# Editing a minibinder against phosphopantetheine adenylyltransferase

The target was phosphopantetheine adenylyltransferase from Ardenticatenales.

Target sequence: MIAVYPGSFDPPTDGHLNIIRRAARLFEQVIVAVGYNPRKKTMFTPEQRVLMLRLATADLPNVEVDSFTGMLLVEYARRKNADVIVKGLRNSADFQNEFQQFNMNFRLSGGLDTVFLPADNGELFVSSTLVRDMIVRNSHKLGLFVPEEVAAFVEQHRDQ

Starting binder: QSLKERVAAMDADQALRLLVRLLDEAFDEDDLEGMEEVIRQTVEGASDPRFRAFVRAIGEHYLKDLREKLAAMQ

Modelled complex:
């Protein structure tokens, strides 16, 4: 079974990696898919986000990192022959929004299911917004919230 | 408006971003008492017990590092 885990990953966080590792244990293959809109301003380019994810998942042989733009998630998932979409859930408001998105995707795809993985303790509160704020302020505690490979990437590219 | 009151009016993302900022500032100033106060008021302002536990854990990392930094100045 092939799973697609979509997101912006700007940048990848410990929360994202927790979901990726759990999905990698449940499915034969996991595609971590960086979705991007070229018109939207982001802190990192799609290429940088893919690289950070590849570095952080290098120990997971059944994880592939890819990017997509200009199509619906369900169209991308179909092109990749995915059997399921994986999403993380942090709270009940997330669930209601994701449930509505699931119903749309299921209908548009002719039956593509979504698997929801509940966020683990620390992942409830870690967001890319927090991490981006810490990067802007040059916080010395970035490593509490992102994988070490992501923190190292940020340090190497701070002025870019 | 006190930090406790500010935290009570924020969602967890806003409160955590503020906490990290204030802890970084107190660490840079070697202000152990300020750091303890920021942690305490954030805990008191938060209603979610899981968030309170997370705040304590984050705060302990900052406190440990500051104590080590101050001891190294000996």
């Amino acid at each position: 079974m092939i799973a697609v885990y979509p997101g912006s990953f700007d940048p990848p966080t410990d929360g994202h990696l927790n979901i990726i590792r759990r999905a990698a244990r449940l499915f034969e293959q996991v595609i971590v898919a960086v979705g991007y809109n070229p018109r939207k301003k982001t802190m990192f380019t799609p290429e940088q986000r893919v690289l950070m994810l590849r570095l952080a998942t290098a120990d997971l042989p059944n994880v592939e990192v890819d990017s997509f733009t200009g199509m619906l998630l369900v169209e991308y998932a179909r092109r990749k022959n995915a059997d399921v979409i994986v999403k993380g859930l942090r709270n009940s408001a997330d669930f209601q929004n994701e449930f509505q998105q699931f119903n749309m995707n299921f209908r548009l795809s002719g039956g593509l299911d979504t698997v929801f993985l509940p966020a683990d303790n620390g992942e409830l509160f870690v967001s890319s917004t927090l991490v981006r704020d810490m990067i802007v302020r040059n916080s010395h505690k970035l490593g509490l919230f992102v994988p070490e490979e992501v923190a190292a990437f940020v340090e190497q590219h701070r002025d870019q | 408006q006190s930090l406790k009151e500010r935290v009570a009016a924020m969602d967890a993302d806003q409160a955590l971003r503020l906490l990290v900022r204030l802890l970084d500032e107190a660490f840079d100033e070697d202000d152990l008492e300020g750091m303890e106060e920021v942690i305490r008021q954030t805990v008191e302002g938060a209603s979610d017990p899981r968030f309170r536990a997370f705040v304590r854990a984050i705060g302990e990392h900052y406190l440990k590092d500051l104590r080590e930094k101050l001891a190294a100045m000996q």

All structures and outcomes here were computed, and none was confirmed by experiment.

## Helix 1 and the contact faces of helices 2 and 4

In step 1, R to Q at binder position 6 seemed unfavorable to predicted binding, so the starting design remained the running best. R6, in helix 1, had no lasting contact with the target, yet with glutamine the binder could not be placed reliably. The contacts did not explain this.

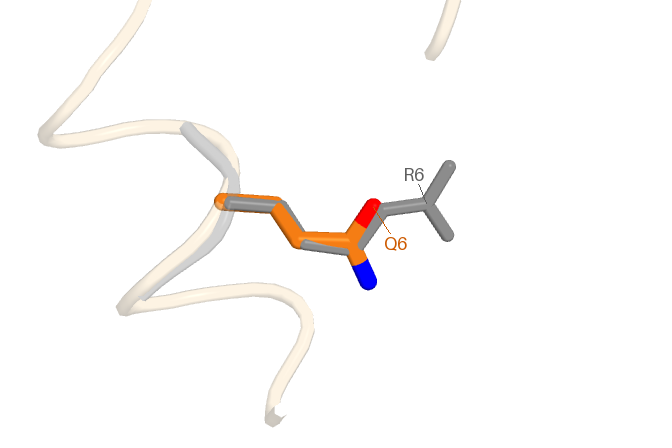
R to Q at position 6, overlaid on the earlier pose, with the old side chain gray and the new one orange; target residues, blue in close-ups, are too distant to appear. These views use one predicted model apiece and draw its polar contacts as dashes; only those that persist from model to model count as bonds in the text.

For step 2, D to H at position 24, F to W at 54 and I to F at 58, the model expected binding to fall. D24, in helix 2, had formed a salt bridge with target R137 and a hydrogen bond with S139, while F54 and I58, in helix 4, both met target F145. The variant's placement was uncertain. Losing the charge or crowding the hydrophobic patch could each have been responsible.

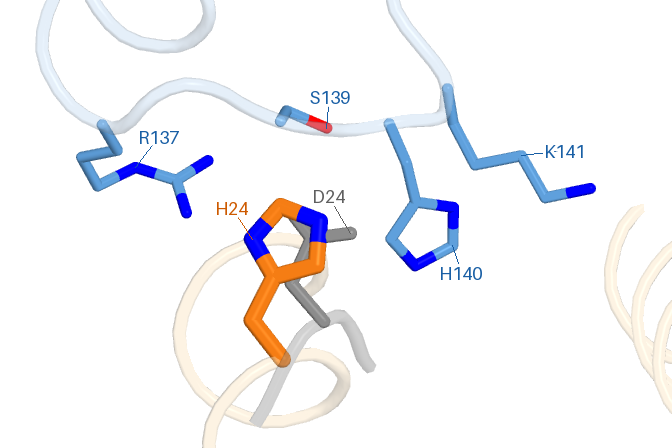
D to H at position 24, overlaid on the earlier pose, with target R137, S139, H140 and K141.

For step 3, D to Y at position 13, R to I at 21 and R to L at 50, predicted binding was lower. In helix 2, D13 had hydrogen-bonded to target S127 and R21 had paired with target D133; R50, in helix 4, had grazed target L124 and F125. Replacing these charges with more hydrophobic groups left no dependable complex, and no single edit could be blamed.

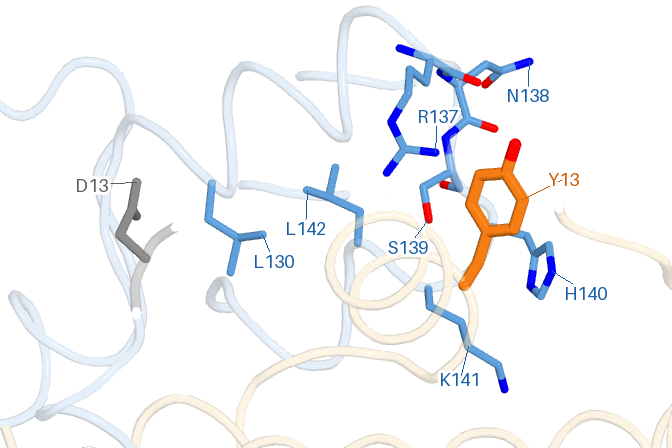
D to Y at position 13, overlaid on the earlier pose, with target L130 and R137 through L142.

In this model, step 4, R to F at position 21, R to H at 50 and F to P at 51, appeared to leave the binder worse at binding. Its position became unclear. The edits removed a positive charge near target R137, but also the partner for target D133 and the ring against target F125. Proline may have disturbed helix 4 as well.

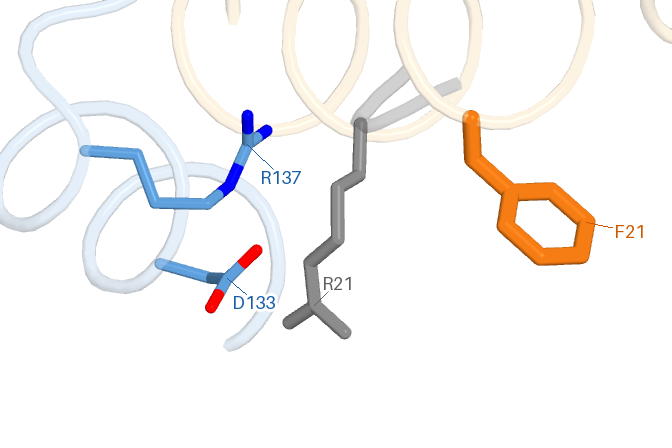
R to F at position 21, overlaid on the earlier pose, with target D133 and R137.

In step 5, V to A at position 20, placed in the running best, seemed unfavorable to predicted binding. From helix 2, V20 had nestled among target L130, M134 and F145, whereas the alanine variant had no clear seat. Alanine suits a helix, but was probably too small to fill this hydrophobic space.

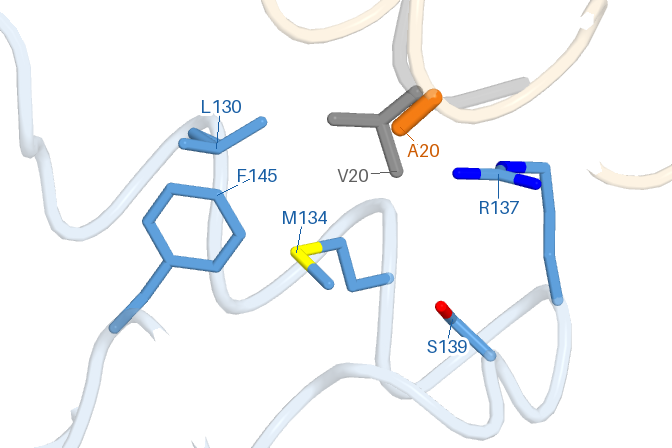
V to A at position 20, overlaid on the earlier pose, with target L130, M134 and F145.

## Outside the contact face

For step 6, M to A at position 73, the model expected binding to rise, and this variant became the running best. Neither side chain, near the end of helix 4, touched the target consistently. Any benefit was presumably indirect, perhaps through the binder's own fold.

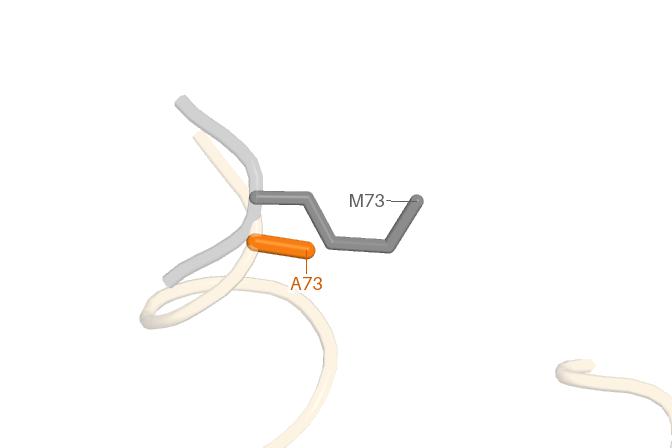
M to A at position 73, with no target residue close enough to draw.

For step 7, R to Q at position 6 again, now alongside A73, predicted binding was far lower. As before, arginine had no regular target partner, and glutamine left the docking uncertain. The repeat suggested that R6 mattered within the binder, although the contacts could not show how.

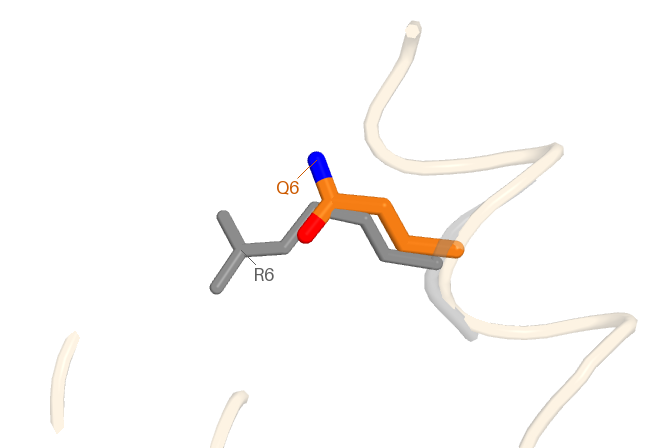
R to Q at position 6, overlaid on the earlier pose, with no target residue nearby.

In this model, step 8, A to S at position 46, appeared to leave the binder better at binding, and it was carried forward. This loop position made no sustained target contact with either residue. Elsewhere, binder D28 gained a hydrogen bond to target H140, binder I58 reached target L144, and binder D13 lost its bond to target S127. The serine may have subtly shifted how the helices sat.

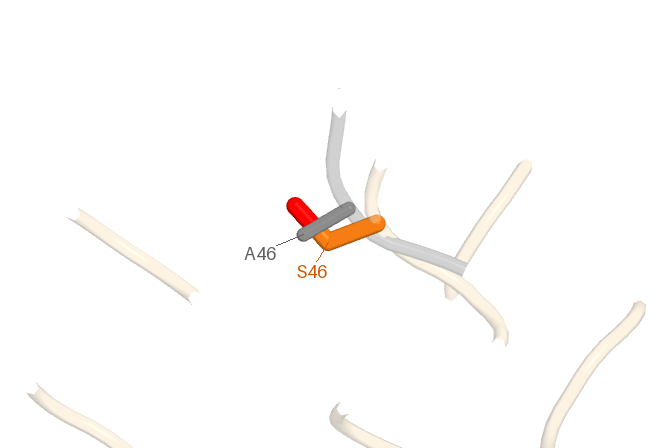
A to S at position 46, with no target residue close enough to draw.

## Around target F125 and the stretch from R137 to L144

In step 9, D to V at position 13, D to P at 28 and F to L at 51 together seemed strongly unfavorable to predicted binding. Binder D13 had by then only brushed target R90 and F125, but D28 had bonded to target H140 and F51 had rested against target F125. No trustworthy arrangement emerged. Proline in helix 2 and the loss of an aromatic ring were both plausible causes.

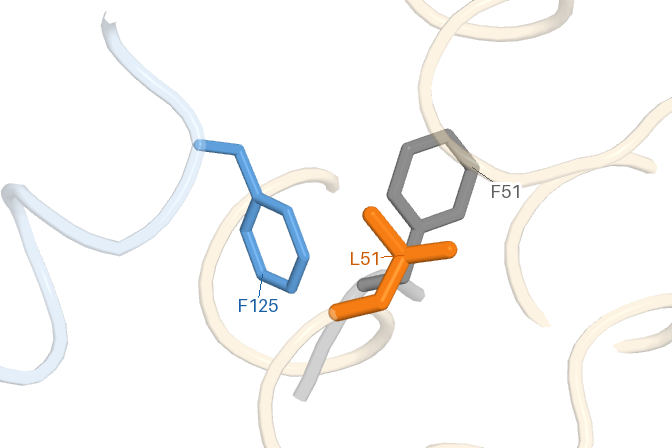
F to L at position 51, with target F125.

For step 10, R to Y at position 21, R to K at 50 and Y to L at 62, the model expected binding to fall sharply. In the running best, R21 lay against target R137, R50 against target L124 and F125, and Y62, in helix 4, against target K141 and L144. The variant could not be positioned with confidence. Keeping a positive charge at 50 did not protect this combination.

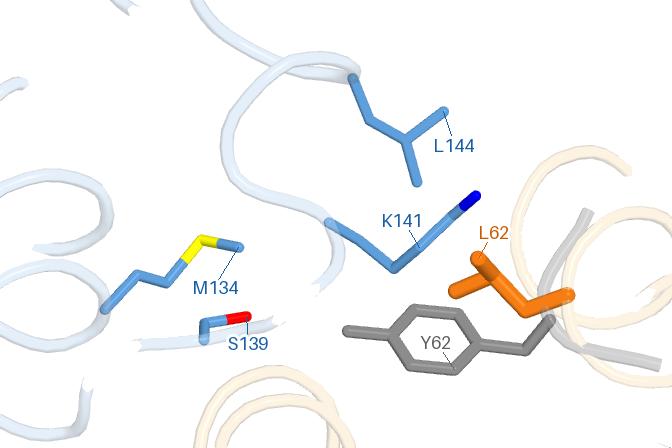
Y to L at position 62, overlaid on the earlier pose, with target M134, S139, K141 and L144.

For step 11, R to L at position 50 alone, predicted binding was far lower. Leucine might look a natural partner for target L124 and F125, but it gave no convincing complex. Arginine offers a long aliphatic stem and a flat, charged tip that can lie against a ring. A shorter, branched side chain may have been unable to reproduce that fit.

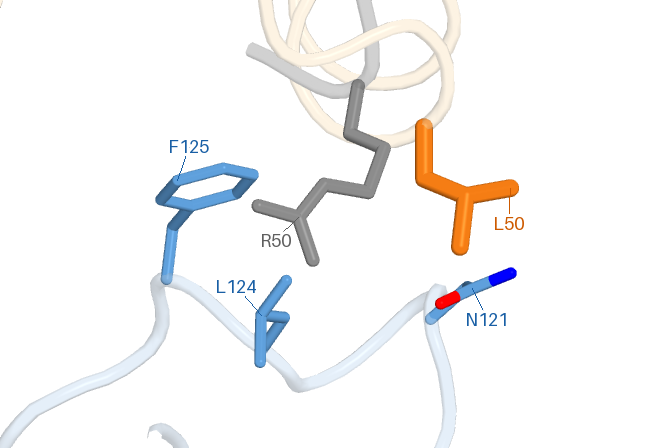
R to L at position 50, overlaid on the earlier pose, with target N121, L124 and F125.

In this model, step 12, R to M at position 21, D to N at 28 and Y to H at 62, appeared to leave the binder much worse at binding. The old side chains had met target R137, H140, K141 and L144; where the new ones sat was unresolved. Each swap kept something of the original shape, but together they removed charges and shrank a ring, and their effects could not be separated.

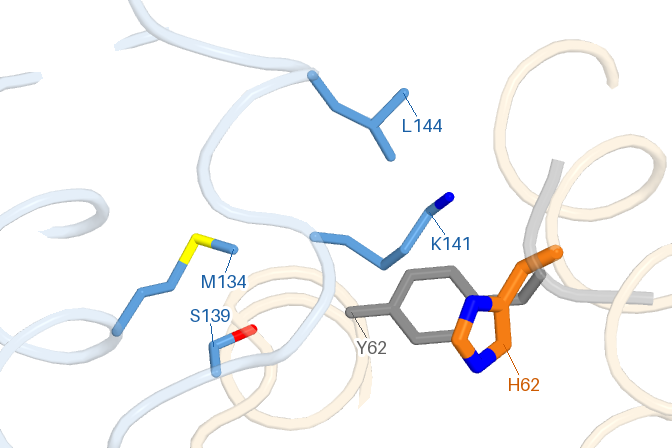
Y to H at position 62, overlaid on the earlier pose, with target M134, S139, K141 and L144.

In step 13, D to G at position 28, placed alone in the running best, seemed highly unfavorable to predicted binding. Glycine had no side chain to bond with target H140, and the binding mode became uncertain. It also favors a flexible backbone, so fraying at the end of helix 2 may have mattered as much as the missing hydrogen bond.

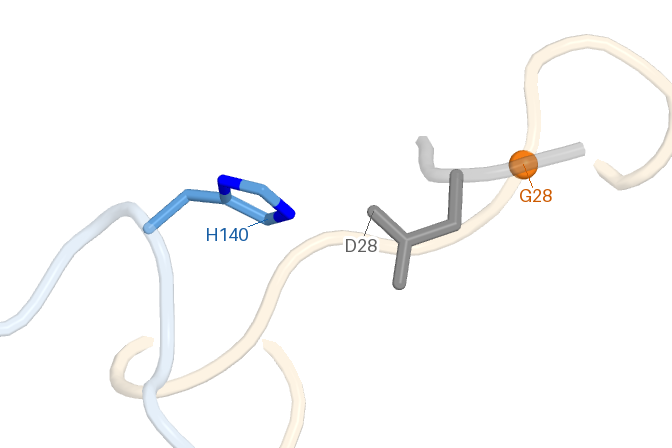
D to G at position 28, overlaid on the earlier pose, with target H140.

For step 14, L to R at position 16, the model expected binding to fall steeply. L16, in helix 2, had sat against target F125 and L130, and with arginine the binder found no settled position. The likely cost was burying a charge against hydrophobic side chains that could not compensate for its lost water.

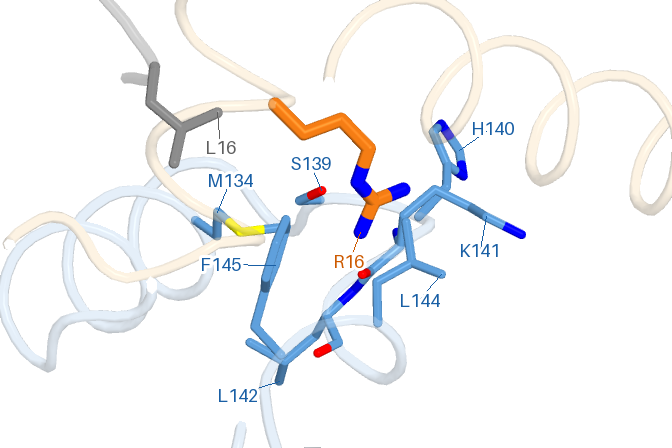
L to R at position 16, overlaid on the earlier pose, with target M134, S139 through L142, L144 and F145.

For step 15, H to F at position 61, computed binding was far lower. H61, in helix 4, had leaned on target L144, but the phenylalanine variant could not be docked reliably. A leucine neighbor should tolerate phenylalanine, so that contact alone was no explanation. Histidine's smaller size or polarity may have suited the site.

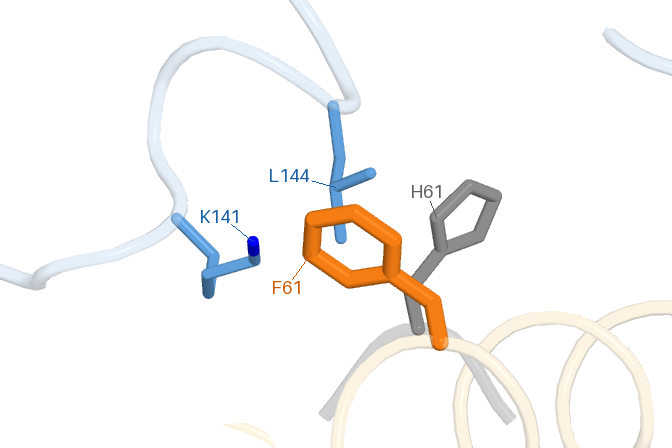
H to F at position 61, overlaid on the earlier pose, with target K141 and L144.

## The periphery and the face of helix 4

In this model, step 16, A to Q at position 9, D to G at 30 and K to E at 64, appeared to leave the binder better at binding, and all three edits were kept. These positions, in helix 1, a loop and helix 4 respectively, had no persistent target contact before or after. Yet salt bridges appeared from binder D13 to target R90 and from binder R17 to target D133.

Meanwhile binder F27 and D28 let go of target H140, so that hydrogen bond was evidently dispensable, and binder D24 lost its packing against target S139. Better charge pairing may have outweighed these losses, but no single edit could take the credit.

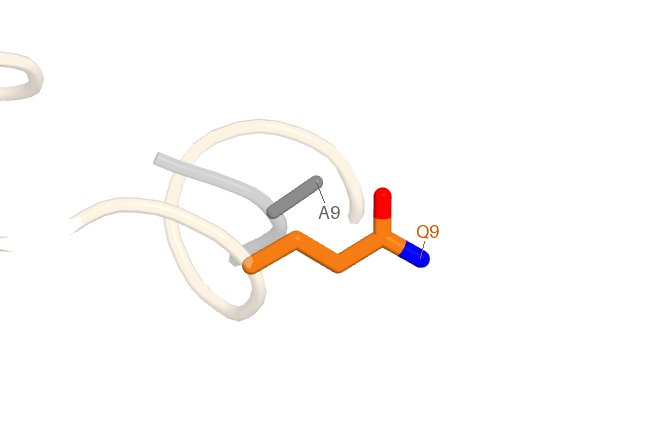
A to Q at position 9, with no target residue close enough to draw.

In step 17, R to N at position 50, F to W at 51 and Y to L at 62 seemed strongly unfavorable to predicted binding and were dropped. Binder N50 and W51 kept their predecessors' partners around target F125, while L62 retained target K141 but lost L144. Binder F54 gained contact with target V126, and binder R17 lost its salt bridge to target D133. Touching much the same residues apparently did not guarantee the same fit.

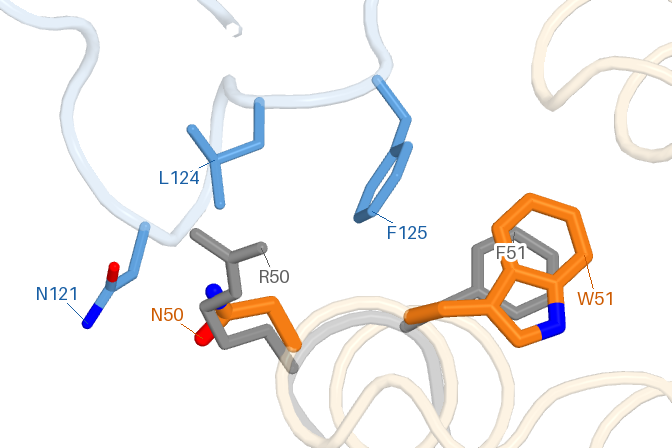
R to N at position 50 and F to W at 51, with target N121, L124 and F125.

## The interface as a whole

The best design came from step 16. It carried M to A at position 73, A to S at 46, A to Q at 9, D to G at 30 and K to E at 64. Its predicted binding was far better than the starting design's, and its interface was modelled with confidence.

Final binder: QSLKERVAQMDADQALRLLVRLLDEAFDEGDLEGMEEVIRQTVEGSSDPRFRAFVRAIGEHYLEDLREKLAAAQ

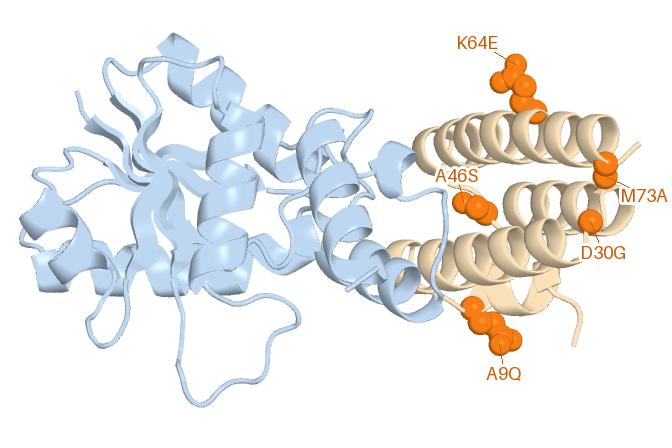
The final complex, with the target pale blue, the binder pale orange and side chains that differ from the start as orange spheres.

The predictions favored a hydrophobic center built from helices 2 and 4. Binder A12, L16, F51 and F54 gathered around target F125, while binder V20, F54 and I58 covered target F145. Single edits supported leucine over arginine at 16, valine over alanine at 20, arginine over leucine at 50 and histidine over phenylalanine at 61. Tyrosine at 62 spanned target K141 and L144, though it was never edited alone.

Around that center, the favored design matched charges: binder D13, R17, D24 and D65 paired with target R90, D133, R137 and K141, respectively. The support for these pairs came mainly from the modelled structure, since none of those positions was tested in isolation.

The predictions argued against putting charge into the center, shrinking its side chains, assuming that a more hydrophobic residue would fit better, or introducing glycine at 28 or glutamine at 6. Every step that edited a contacting residue fared worse. What they favored was keeping the side chains of this face and adjusting selected positions away from it.